Designing a minibinder for a putative nickel-responsive regulator

The target is a bacterial putative nickel-responsive regulator: MERLTISLDSDLAQQFDEYLKAQGYSNRSEGMRDLIREKLEQQSIQKQQEELKSDANCIGSITYIYDHQERELASKLAKVQHDHHNIAISSLRIPLDHHHCMETIMLNGQTSKVRAFCNEIIAKPGIRHGKAYLVPVEVKHSKHEGQDHIHNTPQN

The starting binder: SPSAESAAQRVLNMVFNVVLAAVKRARENGEKELSSEISQRVEDGASDSPFGGENDLYLEIDPSSLEEYAGLSDEDAARAYLARFAQ

Modelled complex:
């Protein structure tokens, strides 16, 4: 094992430590590992979509804010979720005020289909702060005493 | 804060670029291992100290893993090093 050293200037180091503290990390090592893992997962999903040759599964969420009093938008969101019920496995809606709510949809499916679902939602006029968080998984079938179990093992 | 979030993104890009440069250099020289001499500075010579300071980040890598990654592009080999560190 070798140690690679990266020297930051004082301002950058301070800003980085402020970010890690704000995110709740106990130390730089914990924070670095998690941030690197998150970045690599994002790159893995992007690369898989660009290659278009392999369509691994993913699990994740999409979160966004919208005005639930706008009937046309609310109807379109309900239709998109209904049309993709195999991907949108559960949802949570939290009212923020009379004209805003936050909705999170839990996702599971082929990465290309999950990404298309997320992009369709994010692109709708009136959707604000839309963000998808996707983790590629390996779908494994295992048998335990004659019964099939499906495991979604996070990759990276 | 937005500036702290931007700093985290810059640090992650620097970490990747340091490992990527190490992979490229080793492969260009026909070496089987990464050099332990690799270091990166952002904007000044604050790392003239022979010791790591409070402004230093450290990554532990296995420099001999480069042969394990021989079928990967330079970028994917760098990601493999980082993935093992992040485990």
């Amino acid at each position: 094992m070798e140690r690679l050293t990266i020297s930051l200037d004082s301002d950058l180091a301070q800003q980085f430590d402020e970010y890690l503290k704000a995110q709740g990390y106990s130390n730089r090592s914990e924070g670095m590992r998690d941030l690197i893992r998150e970045k690599l997962e994002q790159q893995s999903i992007q690369k898989q979509q660009e290659e278009l040759k392999s369509d691994a599964n993913c699990i994740g969420s999409i979160t966004y804010i919208y005005d639930h009093q706008e009937r046309e938008l609310a109807s379109k969101l309900a239709k998109v979720q209904h049309d993709h019920h195999n991907i949108a496995i559960s949802s949570l809606r939290i009212p923020l005020d009379h004209h805003h709510c936050m909705e999170t949809i839990m996702l599971n499916g082929q990465t290309s289909k999950v990404r298309a679902f997320c992009n369709e939602i994010i692109a709708k006029p009136g959707i604000r702060h839309g963000k998808a968080y996707l983790v590629p998984v390996e779908v494994k079938h295992s048998k335990h005493e004659g019964q099939d179990h499906i495991h979604n093992t996070p990759q990276n | 804060s937005p500036s702290a979030e931007s700093a985290a993104q810059r640090v992650l890009n620097m970490v990747f670029n340091v490992v990527l440069a190490a992979v490229k250099r080793a492969r260009e020289n026909g070496e089987k291992e990464l050099s332990s001499e690799i270091s990166q500075r952002v904007e000044d010579g604050a790392s003239d100290s022979p010791f790591g300071g409070e402004n230093d980040l450290y990554l532990e890598i296995d420099p001999s893993s480069l042969e394990e990654y021989a079928g990967l592009s330079d970028e994917d080999a760098a990601r493999a090093y980082l993935a093992r560190f992040a485990q």

Every structure and outcome here is a computed prediction, untested by experiment.

1. Our first candidate changes the binder by V18A, Q40F, R41D and N55D. V18 touches target I6, Q40 and R41 graze target S7, and N55 pairs backbones with target L8. Predicted affinity is about unchanged, so the parent sequence stays. The binder repositions: D55 lets go, D41 pairs with the backbone of target I6 and L8, and F40 meets their side chains. Gains and losses may cancel.

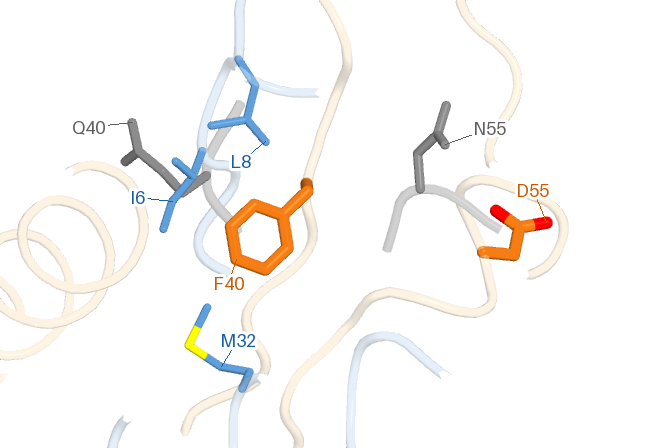
N55D and Q40F near target I6, L8 and M32, with the old binder overlaid on the new pose; old side chains are gray, new ones orange and target residues blue. The close-ups each come from a single predicted structure, whose polar contacts are dashed; the text counts only contacts that most of the models share.

2. Next come S36A, E54D, P63M and A86E. On the target, S36 touches E2, E54 bonds to R28, P63 meets M1 and E2, and A86 rests against R33, I36 and R37. This candidate ranks worse. D54 gains a salt bridge to target R28, but E86 leaves its patch for target M1. Perhaps a carboxylate suits the surface around I36 poorly, despite the neighboring arginines.

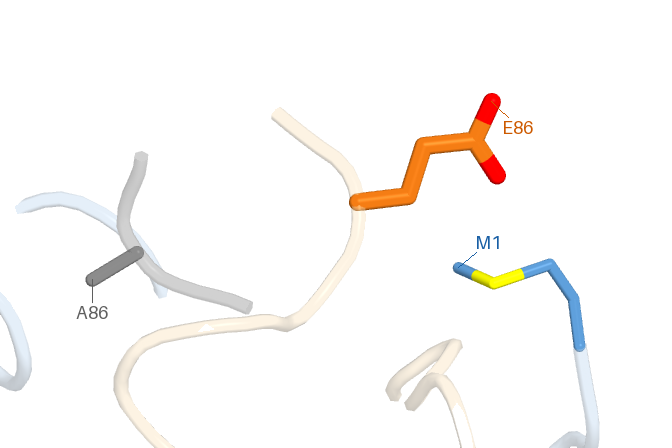
A86E beside target M1, with the old binder overlaid on the new pose.

3. Now we try L59G and E60N. L59 pairs backbones with target L4 and touches I6 and M32, while E60 only skims the target's first residues. The calculation disfavors the pair. N60 meets target M1, and G59 keeps the backbone pairing but loses the hydrophobic contacts, the likelier cost.

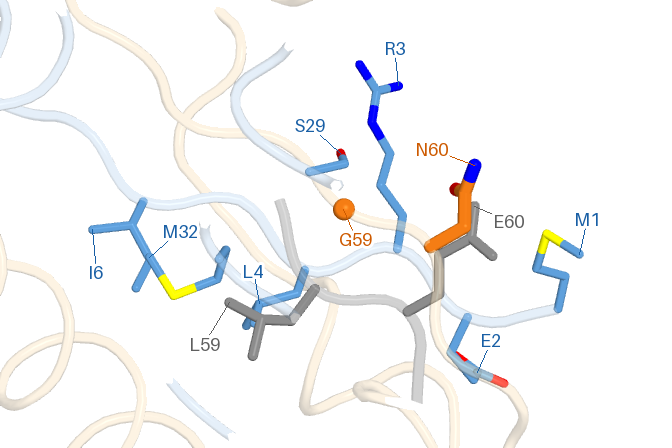
L59G and E60N among target M1 to L4, I6, S29 and M32.

4. Consider A4L, Q40L, R79K and A86L. A4 touches target Y19, Q40 grazes target T5 and S7, R79 bonds to target Q43, and A86 lies by target I36. Predicted affinity increases, and this becomes the parent sequence. L4 spreads across target Q15, E18 and Y19, L40 reaches target L8, and K79 and L86 keep those neighbors. The pose also shifts, with the binder's first strand taking over the pairing along the target's strand. Added hydrophobic surface plausibly helps, though no single change can be credited.

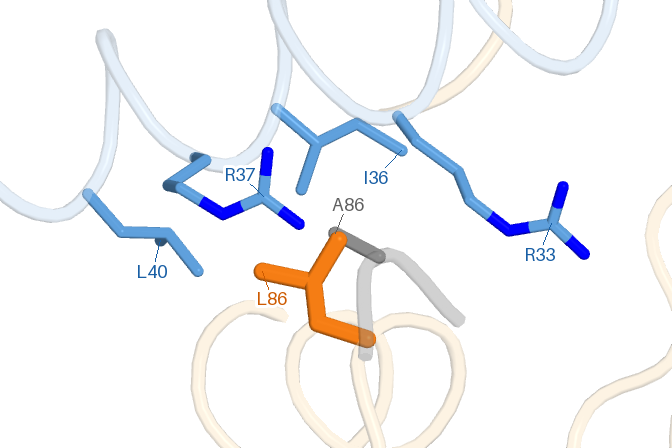
A86L beside target R33, I36, R37 and L40.

5. On this new parent we make R25Y and D44Q. R25 forms a salt bridge with target E2, and D44 a hydrogen bond with target S10. The result is a far poorer predicted binder. Neither replacement holds a contact, and binder S35 and E37 lose backbone bonds to the target. The original polar links may pin the ends of the paired strands.

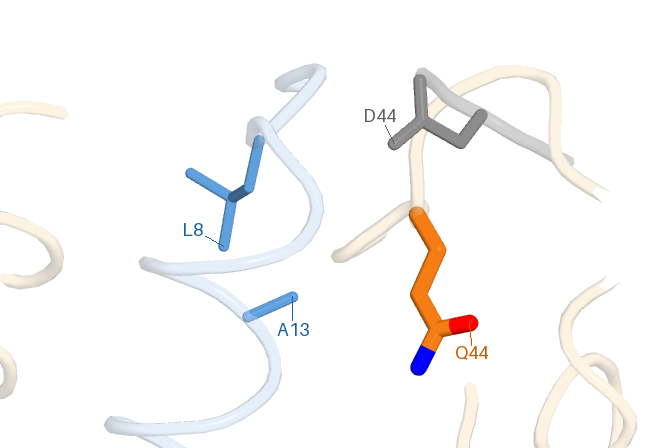
D44Q near target L8 and A13, with the old binder overlaid on the new pose.

6. Here we have L4K, S35P, F85V and L86I. L4 lies against target Y19, S35 pairs with target E2, and F85 and L86 cover target R33 and I36. Predicted affinity decreases sharply. I86 keeps its neighbors, but K4 disengages, V85 gives up I36, and P35 loses the pairing. Proline has no backbone NH to donate, so it probably disrupts this strand.

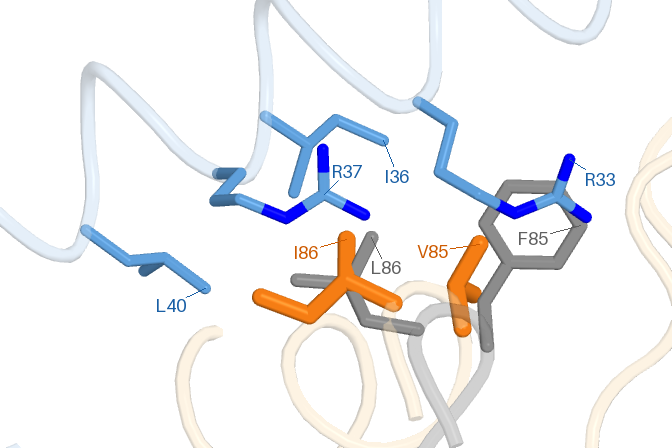
L86I and F85V beside target R33, I36, R37 and L40.

7. This candidate combines V11A with L86I. V11 nestles among target L8, L12, F16 and M32, while L86 touches target R33, I36 and R37. It ranks worse. I86 preserves its contacts, whereas A11 reaches only F16, suggesting that alanine underfills a hydrophobic pocket.

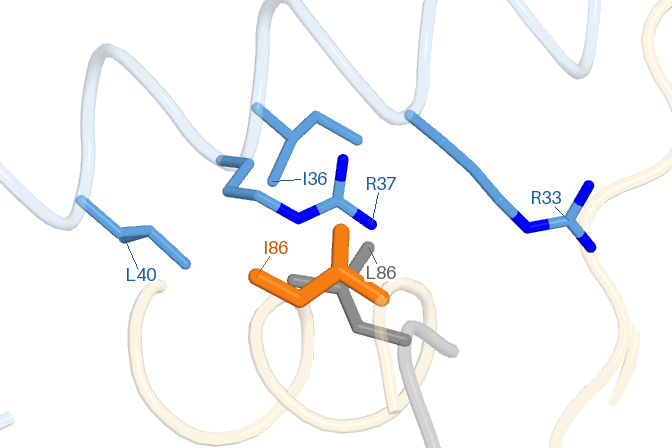
L86I beside target R33, I36, R37 and L40.

8. We turn to E37A and L40E. E37 pairs with target E2 and L4 and makes a salt bridge to R3; L40 touches target L8. The calculation disfavors this candidate. Both positions disengage, and the binder shifts, with N55 and D56 regaining their starting partners. Removing a salt bridge and putting charge beside a leucine probably undermine the newer strand pairing.

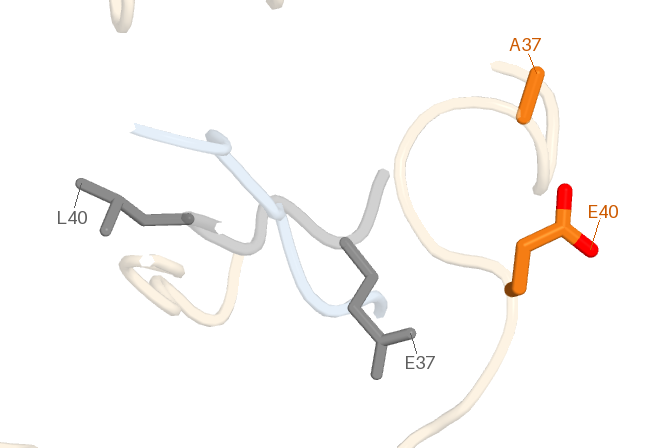
E37A and L40E, with the old binder overlaid on the new pose and no target residue close enough to draw.

9. Take N17D and V18A. N17 has no lasting target contact, and V18 touches target L4 and I6. The ranking scarcely moves, and we keep the parent sequence. D17 stays free and A18 still reaches I6, so valine's extra bulk seems dispensable.

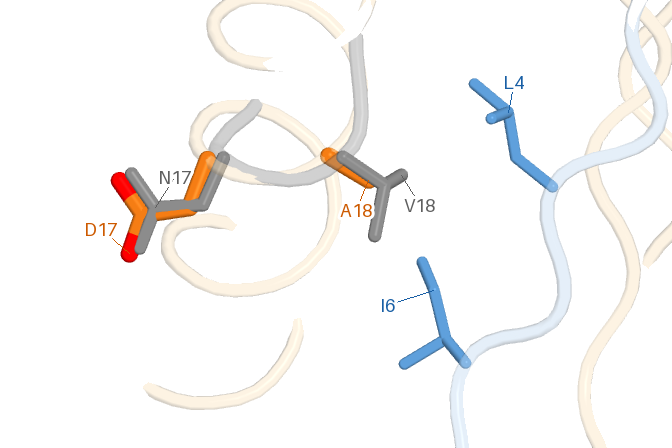
V18A and N17D near target L4 and I6.

10. Now for A22E and F51Y. A22 brushes target E2 and L4, while F51 sits among target D17, L20, K21 and S26 to R28. This ranks far worse. The prediction cannot place the binder reliably, so contacts offer no explanation. E22 might repel target E2, or the added hydroxyl might crowd F51's site.

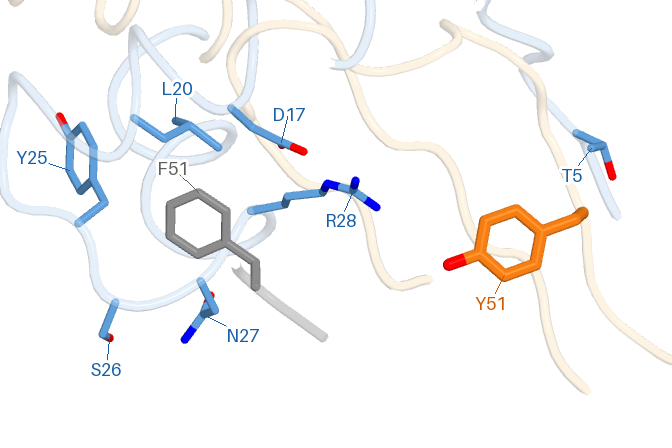
F51Y overlaid on the earlier pose, near target D17, L20 and Y25 to R28.

11. The next changes are L4Y, E5K, V15F and A22K. L4 and E5 touch target Y19, V15 meets target I6 and M32, and A22 lies near target E2. Predicted affinity holds about level, leaving the parent sequence in place. Y4 retains Y19, F15 adds target I36, and K22 forms a salt bridge with E2. However, K5 withdraws and binder A8 and V18 lose contacts, possibly offsetting the gains.

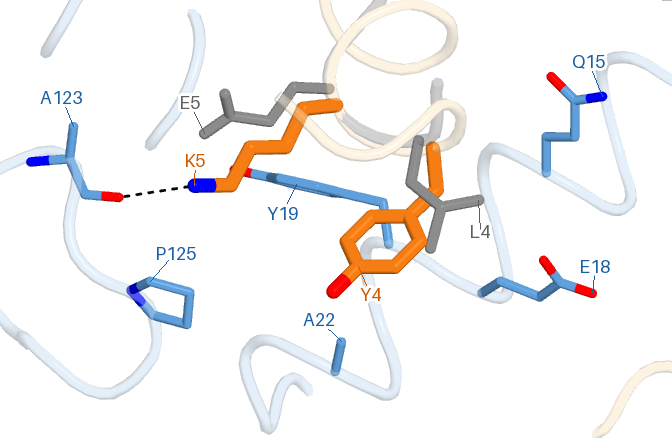
L4Y and E5K near target Q15, E18, Y19 and A22.

12. We now make L12G, V18R, L40Y and L86W. On the target, L12 touches L35, I36 and K39, V18 touches L4 and I6, L40 touches L8, and L86 covers I36. The candidate is strongly disfavored by the calculation. R18 and Y40 gain hydrogen bonds, but G12 loses nearly all contact and W86 leaves I36. Uncovering that hydrophobic surface may matter most, and glycine can also destabilize the binder's helix.

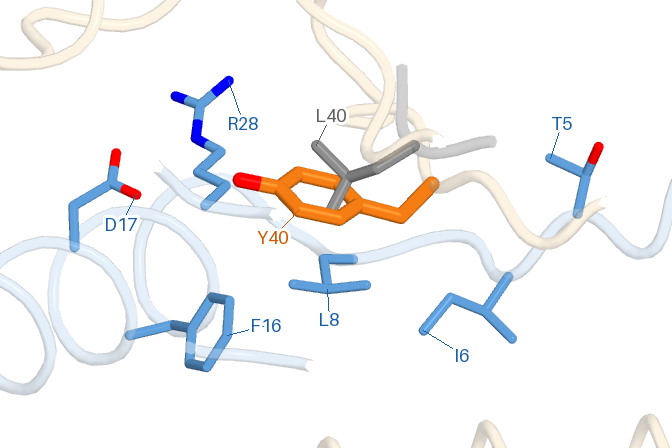
L40Y among target I6, L8, F16 and R28.

13. Next are V15W, A22H, E43A and Y58N. V15 touches target I6 and M32, A22 grazes target E2 and L4, E43 lies along target S7 and L8, and Y58 bonds to target S29. We get a poorer predicted binder. W15 and H22 add contacts, but A43 keeps only its backbone pairing and N58 detaches. Those losses, or crowding by tryptophan, could be responsible.

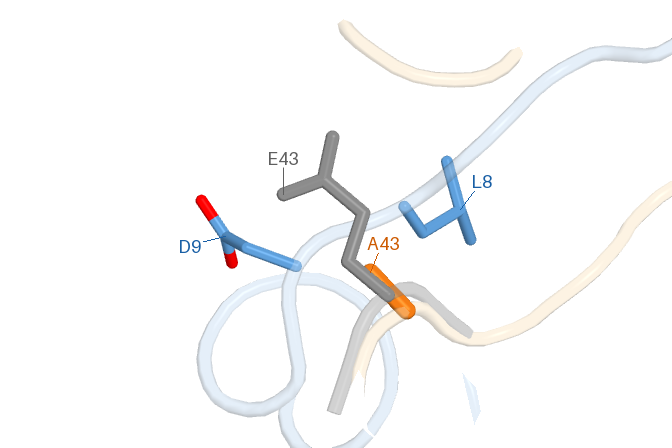
E43A near target L8 and D9, with the old binder overlaid on the new pose.

14. Consider L4S, M14E, E37T and L40F. L4 covers target Q15, E18 and Y19, M14 touches target I6 and L8, E37 bridges to target R3, and L40 meets target L8. Predicted affinity decreases. F40 broadens its contacts, but S4 keeps only Y19, E14 loses L8, and T37 retains the pairing without the salt bridge. The loss of hydrophobic cover and charge matching is a likely cause.

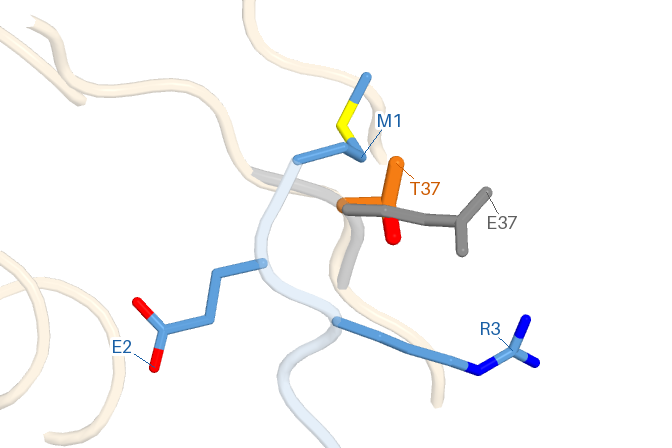
E37T beside target M1, E2 and R3.

15. This candidate carries I61A and D76E, and neither position consistently touches the target in the parent sequence. It ranks better, and we keep both changes. The new side chains make no steady contact either, although binder S36, L57 and L59 gain contacts while A8, I38 and K79 lose some. The contacts do not explain the gain, which may be indirect.

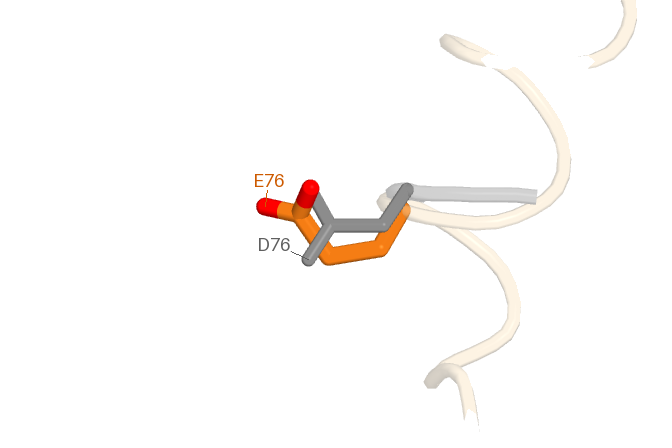
D76E, with no target residue close enough to draw.

That last candidate is the best overall, carrying A4L, Q40L, I61A, D76E, R79K and A86L. It ranks far better than the start, with a confidently predicted interface.

Its sequence: SPSLESAAQRVLNMVFNVVLAAVKRARENGEKELSSEISLRVEDGASDSPFGGENDLYLEADPSSLEEYAGLSDEEAAKAYLARFLQ

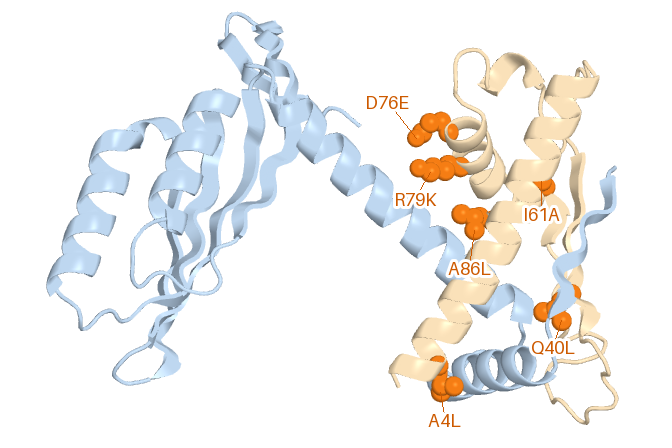
The final complex, with the target pale blue, the binder pale orange and changed side chains as orange spheres.

So what does this target want? The predictions favor a binder strand, positions 35 to 43, paired along target E2 to L8, with salt bridges from binder R25 to target E2 and binder E37 to target R3. They favor hydrophobic side chains at binder 11, 14, 15 and 40 over the surface formed by target I6, L8, F16 and M32. Leucines suit binder 4, against target Y19, and binder 12 and 86, against target I36, while binder F51 occupies the site between target D17 and R28.

Binder 17 and 18 appear tolerant. The calculations argue against proline in the pairing strand, shrinking hydrophobic contact residues such as binder 11, 12 and 59, and placing acids at binder 14, 40 or 86. Since changes always came in groups, these preferences are inferences from the overall pattern.